# Mutating a nanobody against a DUF6966 protein

The surface this nanobody covered was a stretch of loops, carrying glycines and methionines, bordered by helices with aromatic, acidic and amide side chains. It belonged to the target, a DUF6966 domain-containing protein from Gammaproteobacteria. All structures and binding outcomes here were predicted by computation, and none came from an assay.

Target sequence: MKTLIQLLMTCEALLRSVGETFWADKIQAVLKRGGNSLDLYLLEEILSWYGGMGSFNDLMISEYNDHLVEGKDEEKLNNDLNRLRNEIYQEAVRLKRA

Starting nanobody: QVQLVESGGGLVQPGGSLRLSCAASGFTLSRIIMSWVRQAPGEGFEWVSSIFSLDRTRDGDSAKGRFTTSRDDAKNTLYLQMSNLQPEDTGVYYCATVRYTGGELTPGSWGQGTQVTVSS

Structure prediction before any mutation:
Amino acid sequence: MKTLIQLLMTCEALLRSVGETFWADKIQAVLKRGGNSLDLYLLEEILSWYGGMGSFNDLMISEYNDHLVEGKDEEKLNNDLNRLRNEIYQEAVRLKRA
Amino acid sequence: QVQLVESGGGLVQPGGSLRLSCAASGFTLSRIIMSWVRQAPGEGFEWVSSIFSLDRTRDGDSAKGRFTTSRDDAKNTLYLQMSNLQPEDTGVYYCATVRYTGGELTPGSWGQGTQVTVSS
Repeated sequence: MKTLIQLLMTCEALLRSVGETFWADKIQAVLKRGGNSLDLYLLEEILSWYGGMGSFNDLMISEYNDHLVEGKDEEKLNNDLNRLRNEIYQEAVRLKRA
Repeated sequence: QVQLVESGGGLVQPGGSLRLSCAASGFTLSRIIMSWVRQAPGEGFEWVSSIFSLDRTRDGDSAKGRFTTSRDDAKNTLYLQMSNLQPEDTGVYYCATVRYTGGELTPGSWGQGTQVTVSS
């Protein structure tokens, strides 16, 4: 539980740092509703982000997507996003099964 | 001055193969979502495939198992490798930029298209 909350906070901070407010706000809403623990309903909501066209998996950090990336390494930002996205998914699956 | 120029189309027999190219200028192709779409005569547009960051791809139902989307960052060029082509694949093939904002994918710039004709 602590690990998933940490991953979500880290991901929100990354997304806000580049102006990706839509997904940052969705993460924040889950964190605020959950407080110190994420129940099964919130875990299912997180997992619902990972399917279909336009899902969280389709998000790409880019100035062409109106992200604030001037002076930043876009490739590194996308590598970090991909790692966080994958770890959030795996931790949510693990906790749902526990 | 985003420019996209498709090429590599032509006439091919059923079961044949083609590789389409999309040369991009005015932007770095690897920094934006790219798609292939096609239009058969008298029909609407059909999404064929998209390529995202880290070369991750999504394929439409018609492309699964037969078409492969890739890119060459050094040449700033997008590719569609098509195999086992059938008459139903006949149409004009376009490459397009796609934006992802506000949780939605929206079309950007398009090329002029390249004609693919599959006929005996």

Numbering ran sequentially along each chain, without an antibody scheme. Of the nanobody's three binding loops, CDR1 began against target Y64, CDR2 around target D58 and M60, and CDR3 across target G54 and N65. A script made each trial's mutations in the incumbent, the best design up to that point.

## Trial 1: R99F

R99F, in CDR3, was predicted to be damaging. The arginine had formed a salt bridge with target D66 and a hydrogen bond to the backbone of target Y64. Phenylalanine could supply neither, a likely reason for the decline, although the variant could not be placed reliably on the target.

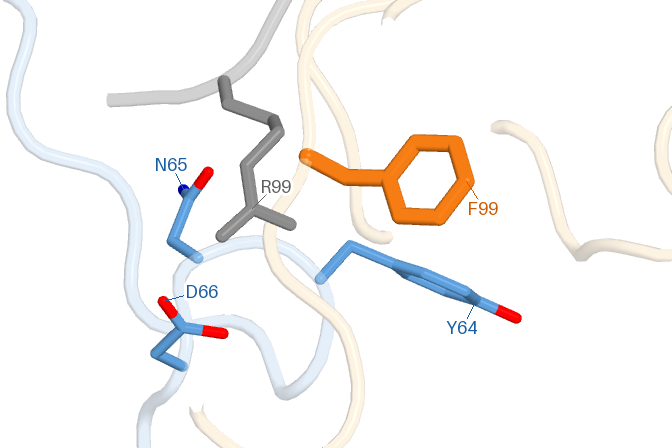
R99F overlaid on the earlier pose near target Y64, N65 and D66, with the old side chain gray, the new one orange and target residues blue. These views use one predicted model apiece and draw its polar contacts as dashes; a bond that most other predictions lack is treated as absent in the text.

## Trial 2: G103D

A large reduction in affinity was expected from G103D. This CDR3 glycine had only grazed target F22, W23 and G54. No dependable binding arrangement emerged, but aspartate may have crowded a charge against those aromatic rings, or restricted a loop that needed glycine's flexibility.

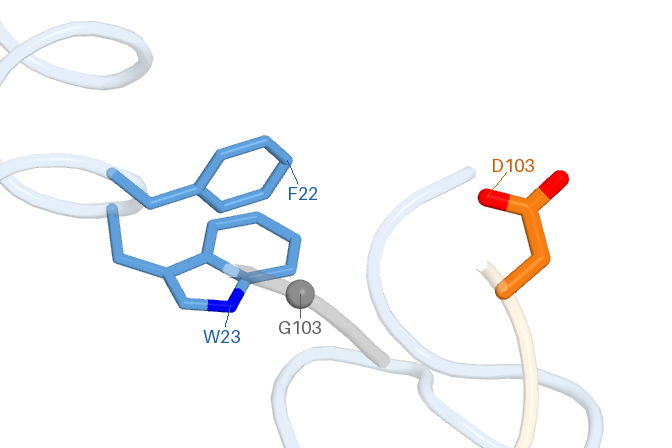
G103D overlaid on the earlier pose beside target F22 and W23.

## Trial 3: F27L/R99F

F27L/R99F was predicted to be severely damaging. Binder F27, in CDR1, had rested against target Y64, the residue whose backbone binder R99 bonded. The new contacts were uncertain. Since R99F alone had cost less, replacing the aromatic ring with leucine probably added to the harm.

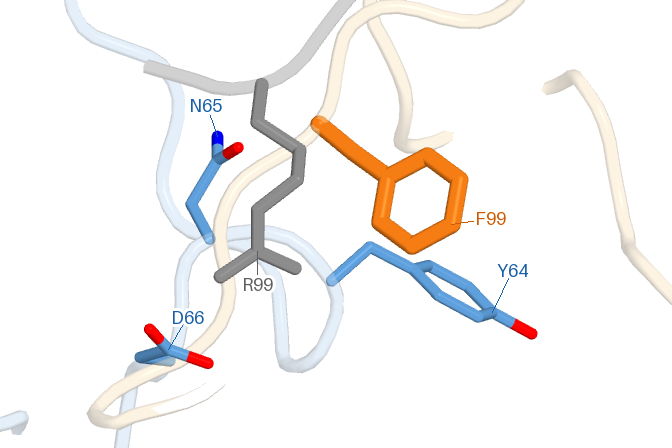
R99F overlaid on the earlier pose near target Y64, N65 and D66.

## Trial 4: I33V/L105Q

The pair I33V/L105Q was expected to reduce affinity. Binder I33, in CDR1, had touched target M60, while L105, in CDR3, had covered target M53 and G54. A shorter valine and a polar glutamine might each suit a methionine less well, but the variant's placement was unclear and neither mutation was tested alone.

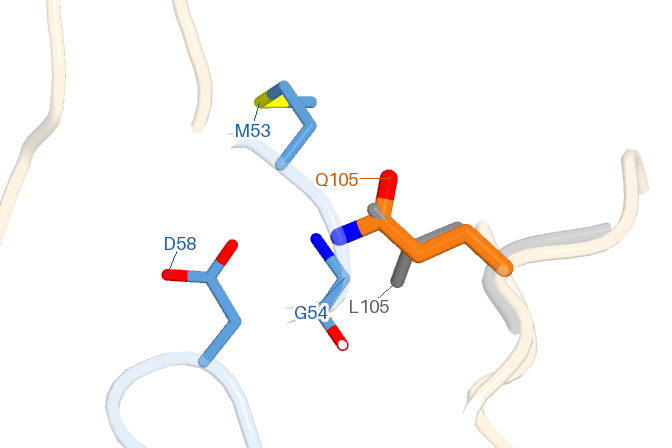
L105Q with target M53, G54 and D58.

## Trial 5: I33Y

I33Y was predicted to be damaging. Tyrosine kept the contact with target M60 and also reached target D58, hydrogen-bonding to its backbone. However, binder S53 lost touch with target M60 and N78, and binder R99 lost its bond to target Y64. The larger ring seemed to gain its contacts at the expense of others.

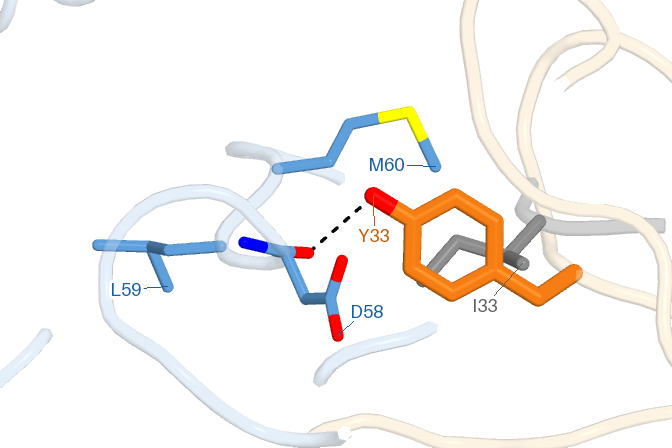
I33Y with target D58, L59 and M60.

## Trial 6: F52R/Y100D

Together, F52R/Y100D were expected to reduce affinity sharply. Binder F52, in CDR2, had leaned on target D58. Binder Y100, in CDR3, had nestled against target G54, D58 and L59, hydrogen-bonding to W23 and the backbones of G54 and S55. The new geometry was unresolved, but a short aspartate would hardly fill that space and might repel target D58. The share due to F52R was unknown.

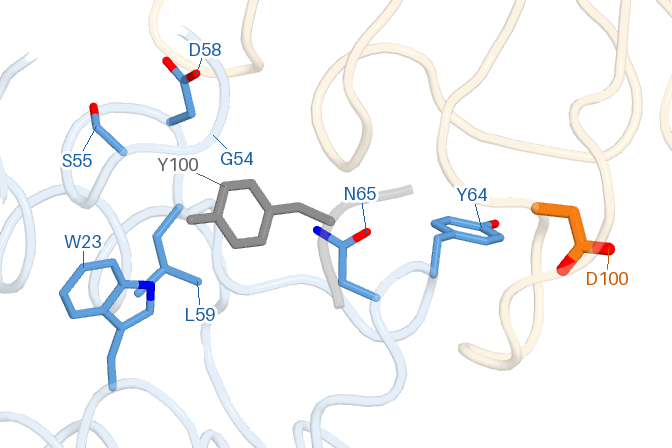
Y100D overlaid on the earlier pose among target W23, G54, S55, D58 and L59.

## Trial 7: R58P/T101A

R58P/T101A was predicted to be highly damaging. Binder R58, in CDR2, had made a salt bridge with target D58, touched target M53 and bonded the backbone of target G52. Binder T101, in CDR3, had met target N65. Proline removed the charge and constrained the backbone, while alanine offered less surface. Either could have mattered, and no trustworthy complex was available to inspect.

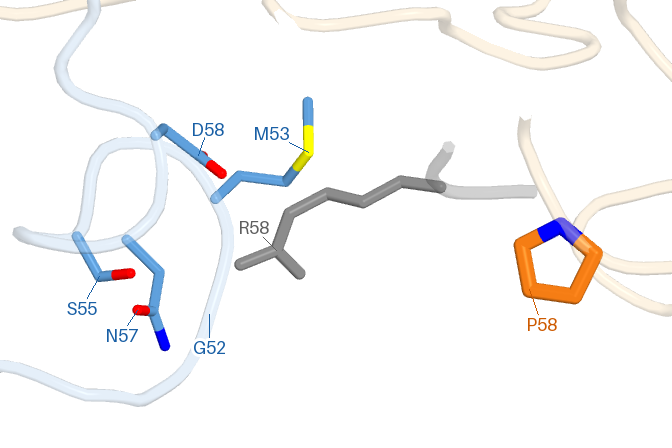
R58P overlaid on the earlier pose near target G52, M53 and D58.

## Trial 8: R31I

Reduced affinity was expected for R31I, in CDR1. Arginine had formed salt bridges with target E63 and E74, lain against Y64 and bonded S62 through its own backbone. Isoleucine merely touched target E74. Elsewhere, binder S53 traded its target N78 contact for a hydrogen bond to R85, binder T97 bonded target Y64, and binder F52 reached target M53. These gains apparently fell short of the losses.

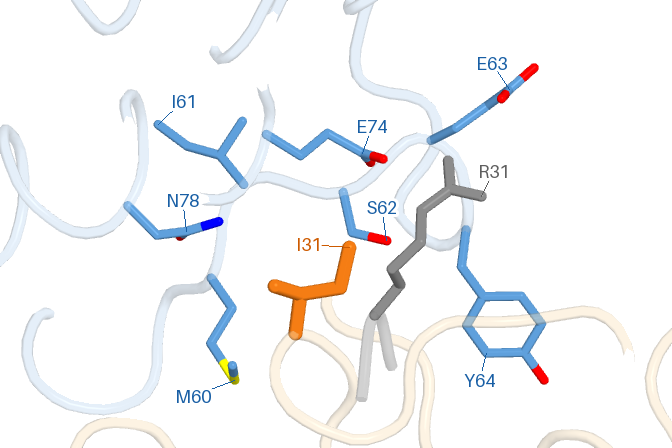
R31I with target S62, E63, Y64 and E74.

## Trial 9: R31H/S53P

R31H/S53P was predicted to be very damaging. Histidine, shorter and mostly neutral, was unlikely to reproduce arginine's contacts around target E63. Proline may have distorted CDR2 where serine had fitted against target M60 and N78. The modelled complex was too uncertain to confirm either idea.

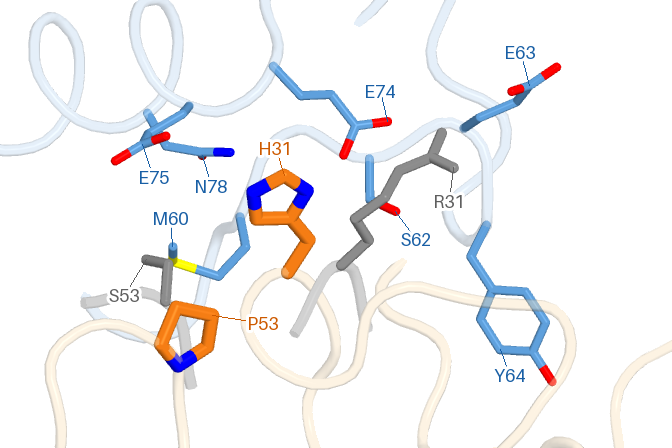
R31H/S53P with target M60, S62, E63, Y64, E74 and N78.

## Trial 10: Y100S

Y100S was expected to reduce affinity greatly. Serine retained a hydroxyl but lacked the ring that had carried it to target W23, G54 and S55 while resting on D58 and L59. Although the variant had no convincing placement, this single mutation isolated the tyrosine's importance and suggested that its reach and bulk mattered.

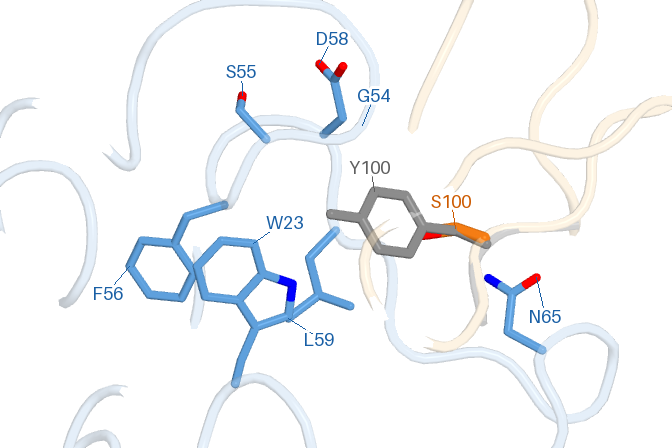
Y100S with target W23, G54, S55, D58 and L59.

## Trial 11: R31S/F52Y

R31S/F52Y was predicted to be advantageous, and became the incumbent. Binder S31 gave up the salt bridges but, unlike isoleucine, kept the backbone bond to target S62 and the contact with Y64. Binder Y52 still lay against target D58, now hydrogen-bonding to it and touching target M60 too. Nearby, binder L54 exchanged target N82 for E75, and binder R56 gained bonds to target N82 and the L59 backbone. A hydroxyl donor beside an aspartate was a plausible benefit, but the credit belonged to the pair.

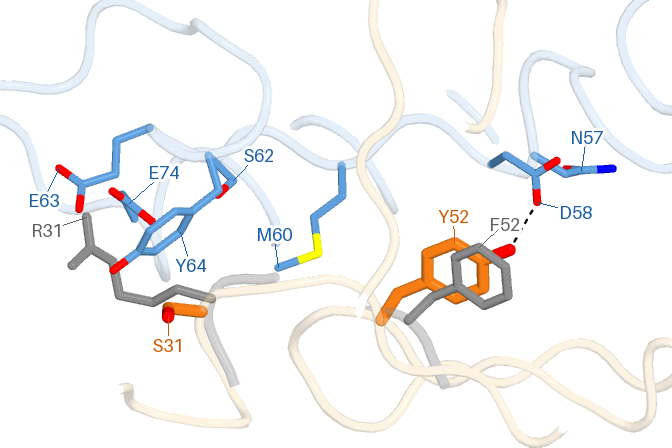
R31S/F52Y with target D58, M60, S62, E63, Y64 and E74.

## Trial 12: Y52F/Y100T

Against the new incumbent, Y52F/Y100T was predicted to be severely damaging. The reversion removed the hydroxyl that had bonded target D58, and threonine removed the ring spanning target G54 to L59. The resulting contacts could not be established, though the outcome echoed Y100S.

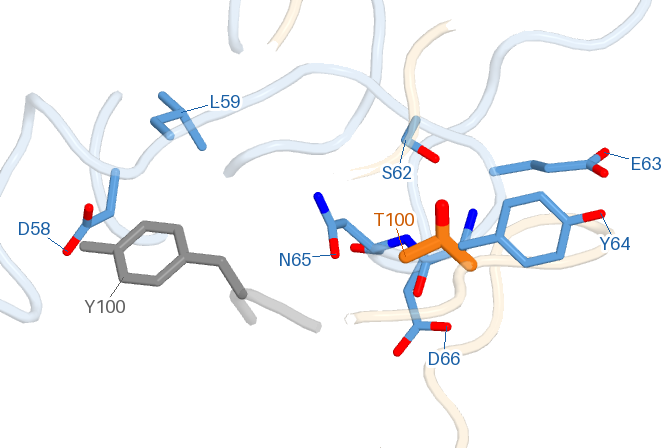
Y100T overlaid on the earlier pose near target D58, L59, Y64 and N65.

## Trial 13: L54Y/G102L

A steep reduction in affinity was expected with L54Y/G102L. In CDR2, leucine had lain along target E75, N78 and N79, whereas tyrosine met only N82. In CDR3, L102 just brushed target F22, as glycine had. The nanobody shifted, separating binder S31, Y52 and S53 from target Y64, M60 and N78, respectively. Extra bulk at either site may have displaced it.

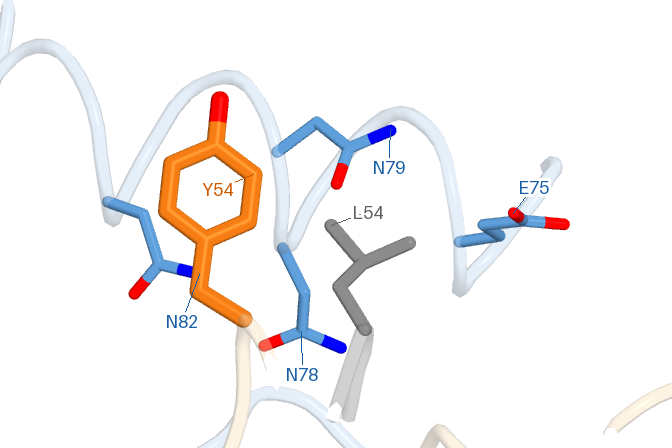
L54Y with target E75, N78, N79 and N82.

## Trial 14: E104K

E104K, in CDR3, was expected to enhance affinity, and it joined R31S/F52Y in the incumbent. Neither glutamate nor lysine touched the target consistently, so contacts did not explain the gain. The charge reversal might have suited a surface bearing target D58 and D66, or altered the loop's preferred shape.

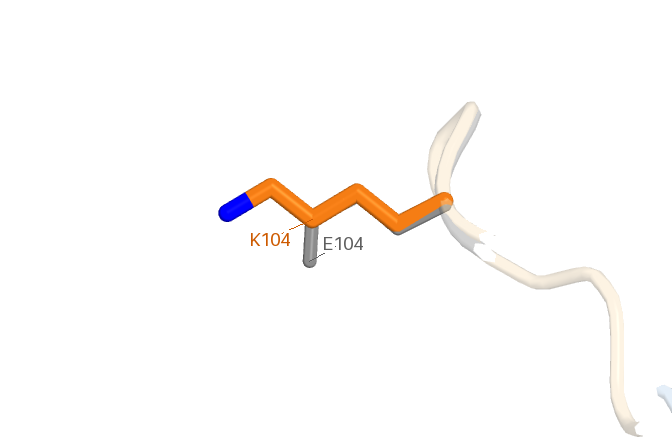
E104K, with no target residue near enough to be drawn.

## Trial 15: R99D/Y100F

R99D/Y100F was predicted to be strongly damaging. Binder D99 held no lasting contact, and the nanobody adopted a different pose, with F100 against target D80 and L84. Aspartate could have repelled target D66, while phenylalanine lacked tyrosine's hydrogen-bonding hydroxyl. Together they seemed to unseat CDR3, leaving the cost of the hydroxyl alone unknown.

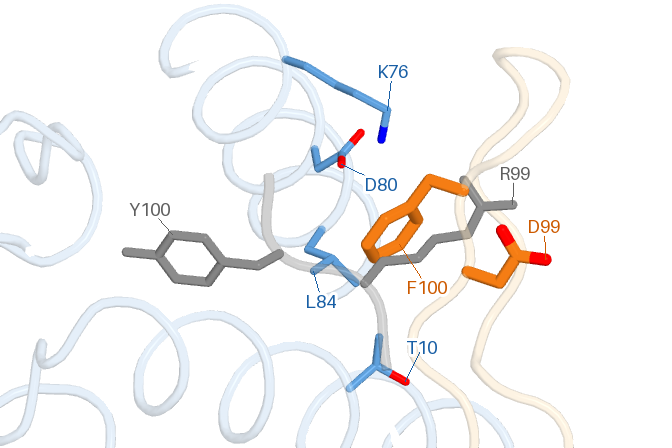
R99D/Y100F, with the old binder overlaid on the new pose, near target T10, K76, D80 and L84.

## Trial 16: S53Y/Y100T

S53Y/Y100T was expected to reduce affinity by a wide margin. Binder Y53 kept serine's contacts, reached target N82 and added hydrogen bonds to target N78 and N79. Binder T100, however, held only target N65. Binder S31 and I33 also parted from target Y64 and M60, and binder Y52 lost its bond to target D58. The new helix contacts apparently could not offset these losses.

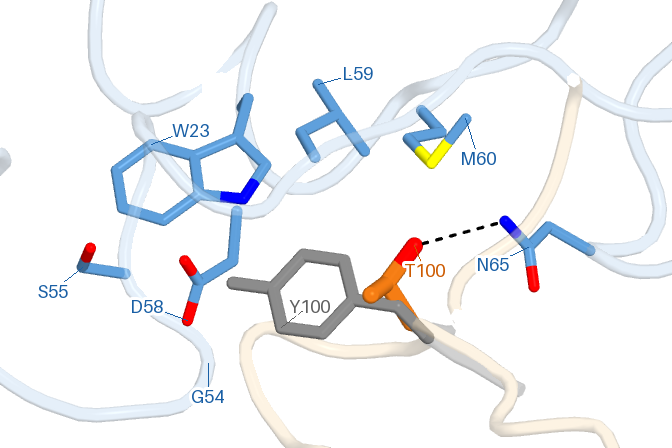
Y100T with target W23, G54, S55, D58, L59 and N65.

## The design carrying R31S/F52Y/E104K

The best design overall carried R31S/F52Y/E104K. It was predicted to bind far better than the starting nanobody, with a confidently modelled interface.

Final sequence: QVQLVESGGGLVQPGGSLRLSCAASGFTLSSIIMSWVRQAPGEGFEWVSSIYSLDRTRDGDSAKGRFTTSRDDAKNTLYLQMSNLQPEDTGVYYCATVRYTGGKLTPGSWGQGTQVTVSS

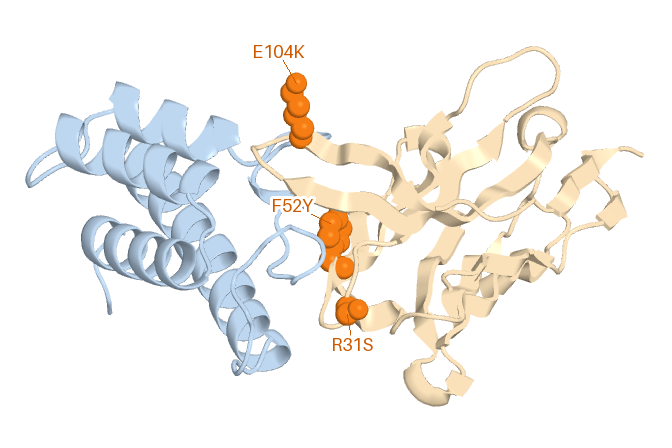
The whole final complex, with the target pale blue, the binder pale orange and the side chains changed by R31S/F52Y/E104K as orange spheres.

## What this target wanted from a binder

In CDR3, the predictions favored tyrosine at binder position 100, bonding target W23 and the G54 and S55 backbones, arginine at 99 opposite target D66, and glycine at 103. Single mutations supported each, as they did lysine over glutamate at 104, away from direct contact.

Around target D58 and M60, the favored binder had a moderately sized hydrophobic I33, a hydrogen-bonding aromatic Y52 and a positive R58. Its small S31 kept hold of target S62 and Y64, its S53 and L54 followed the helix around target N78, and its L105 covered target M53. Most of these preferences rested on paired mutations and were less certain.

The predictions argued against small side chains at binder position 100, loss of the positive charge at 99, aspartate at 103, isoleucine at 31 and tyrosine at 33. More tentatively, they disfavored leucine at 27, prolines in CDR2 and added bulk at 54 and 102 together. New hydrogen bonds were no guarantee of improvement when established contacts were lost along the way.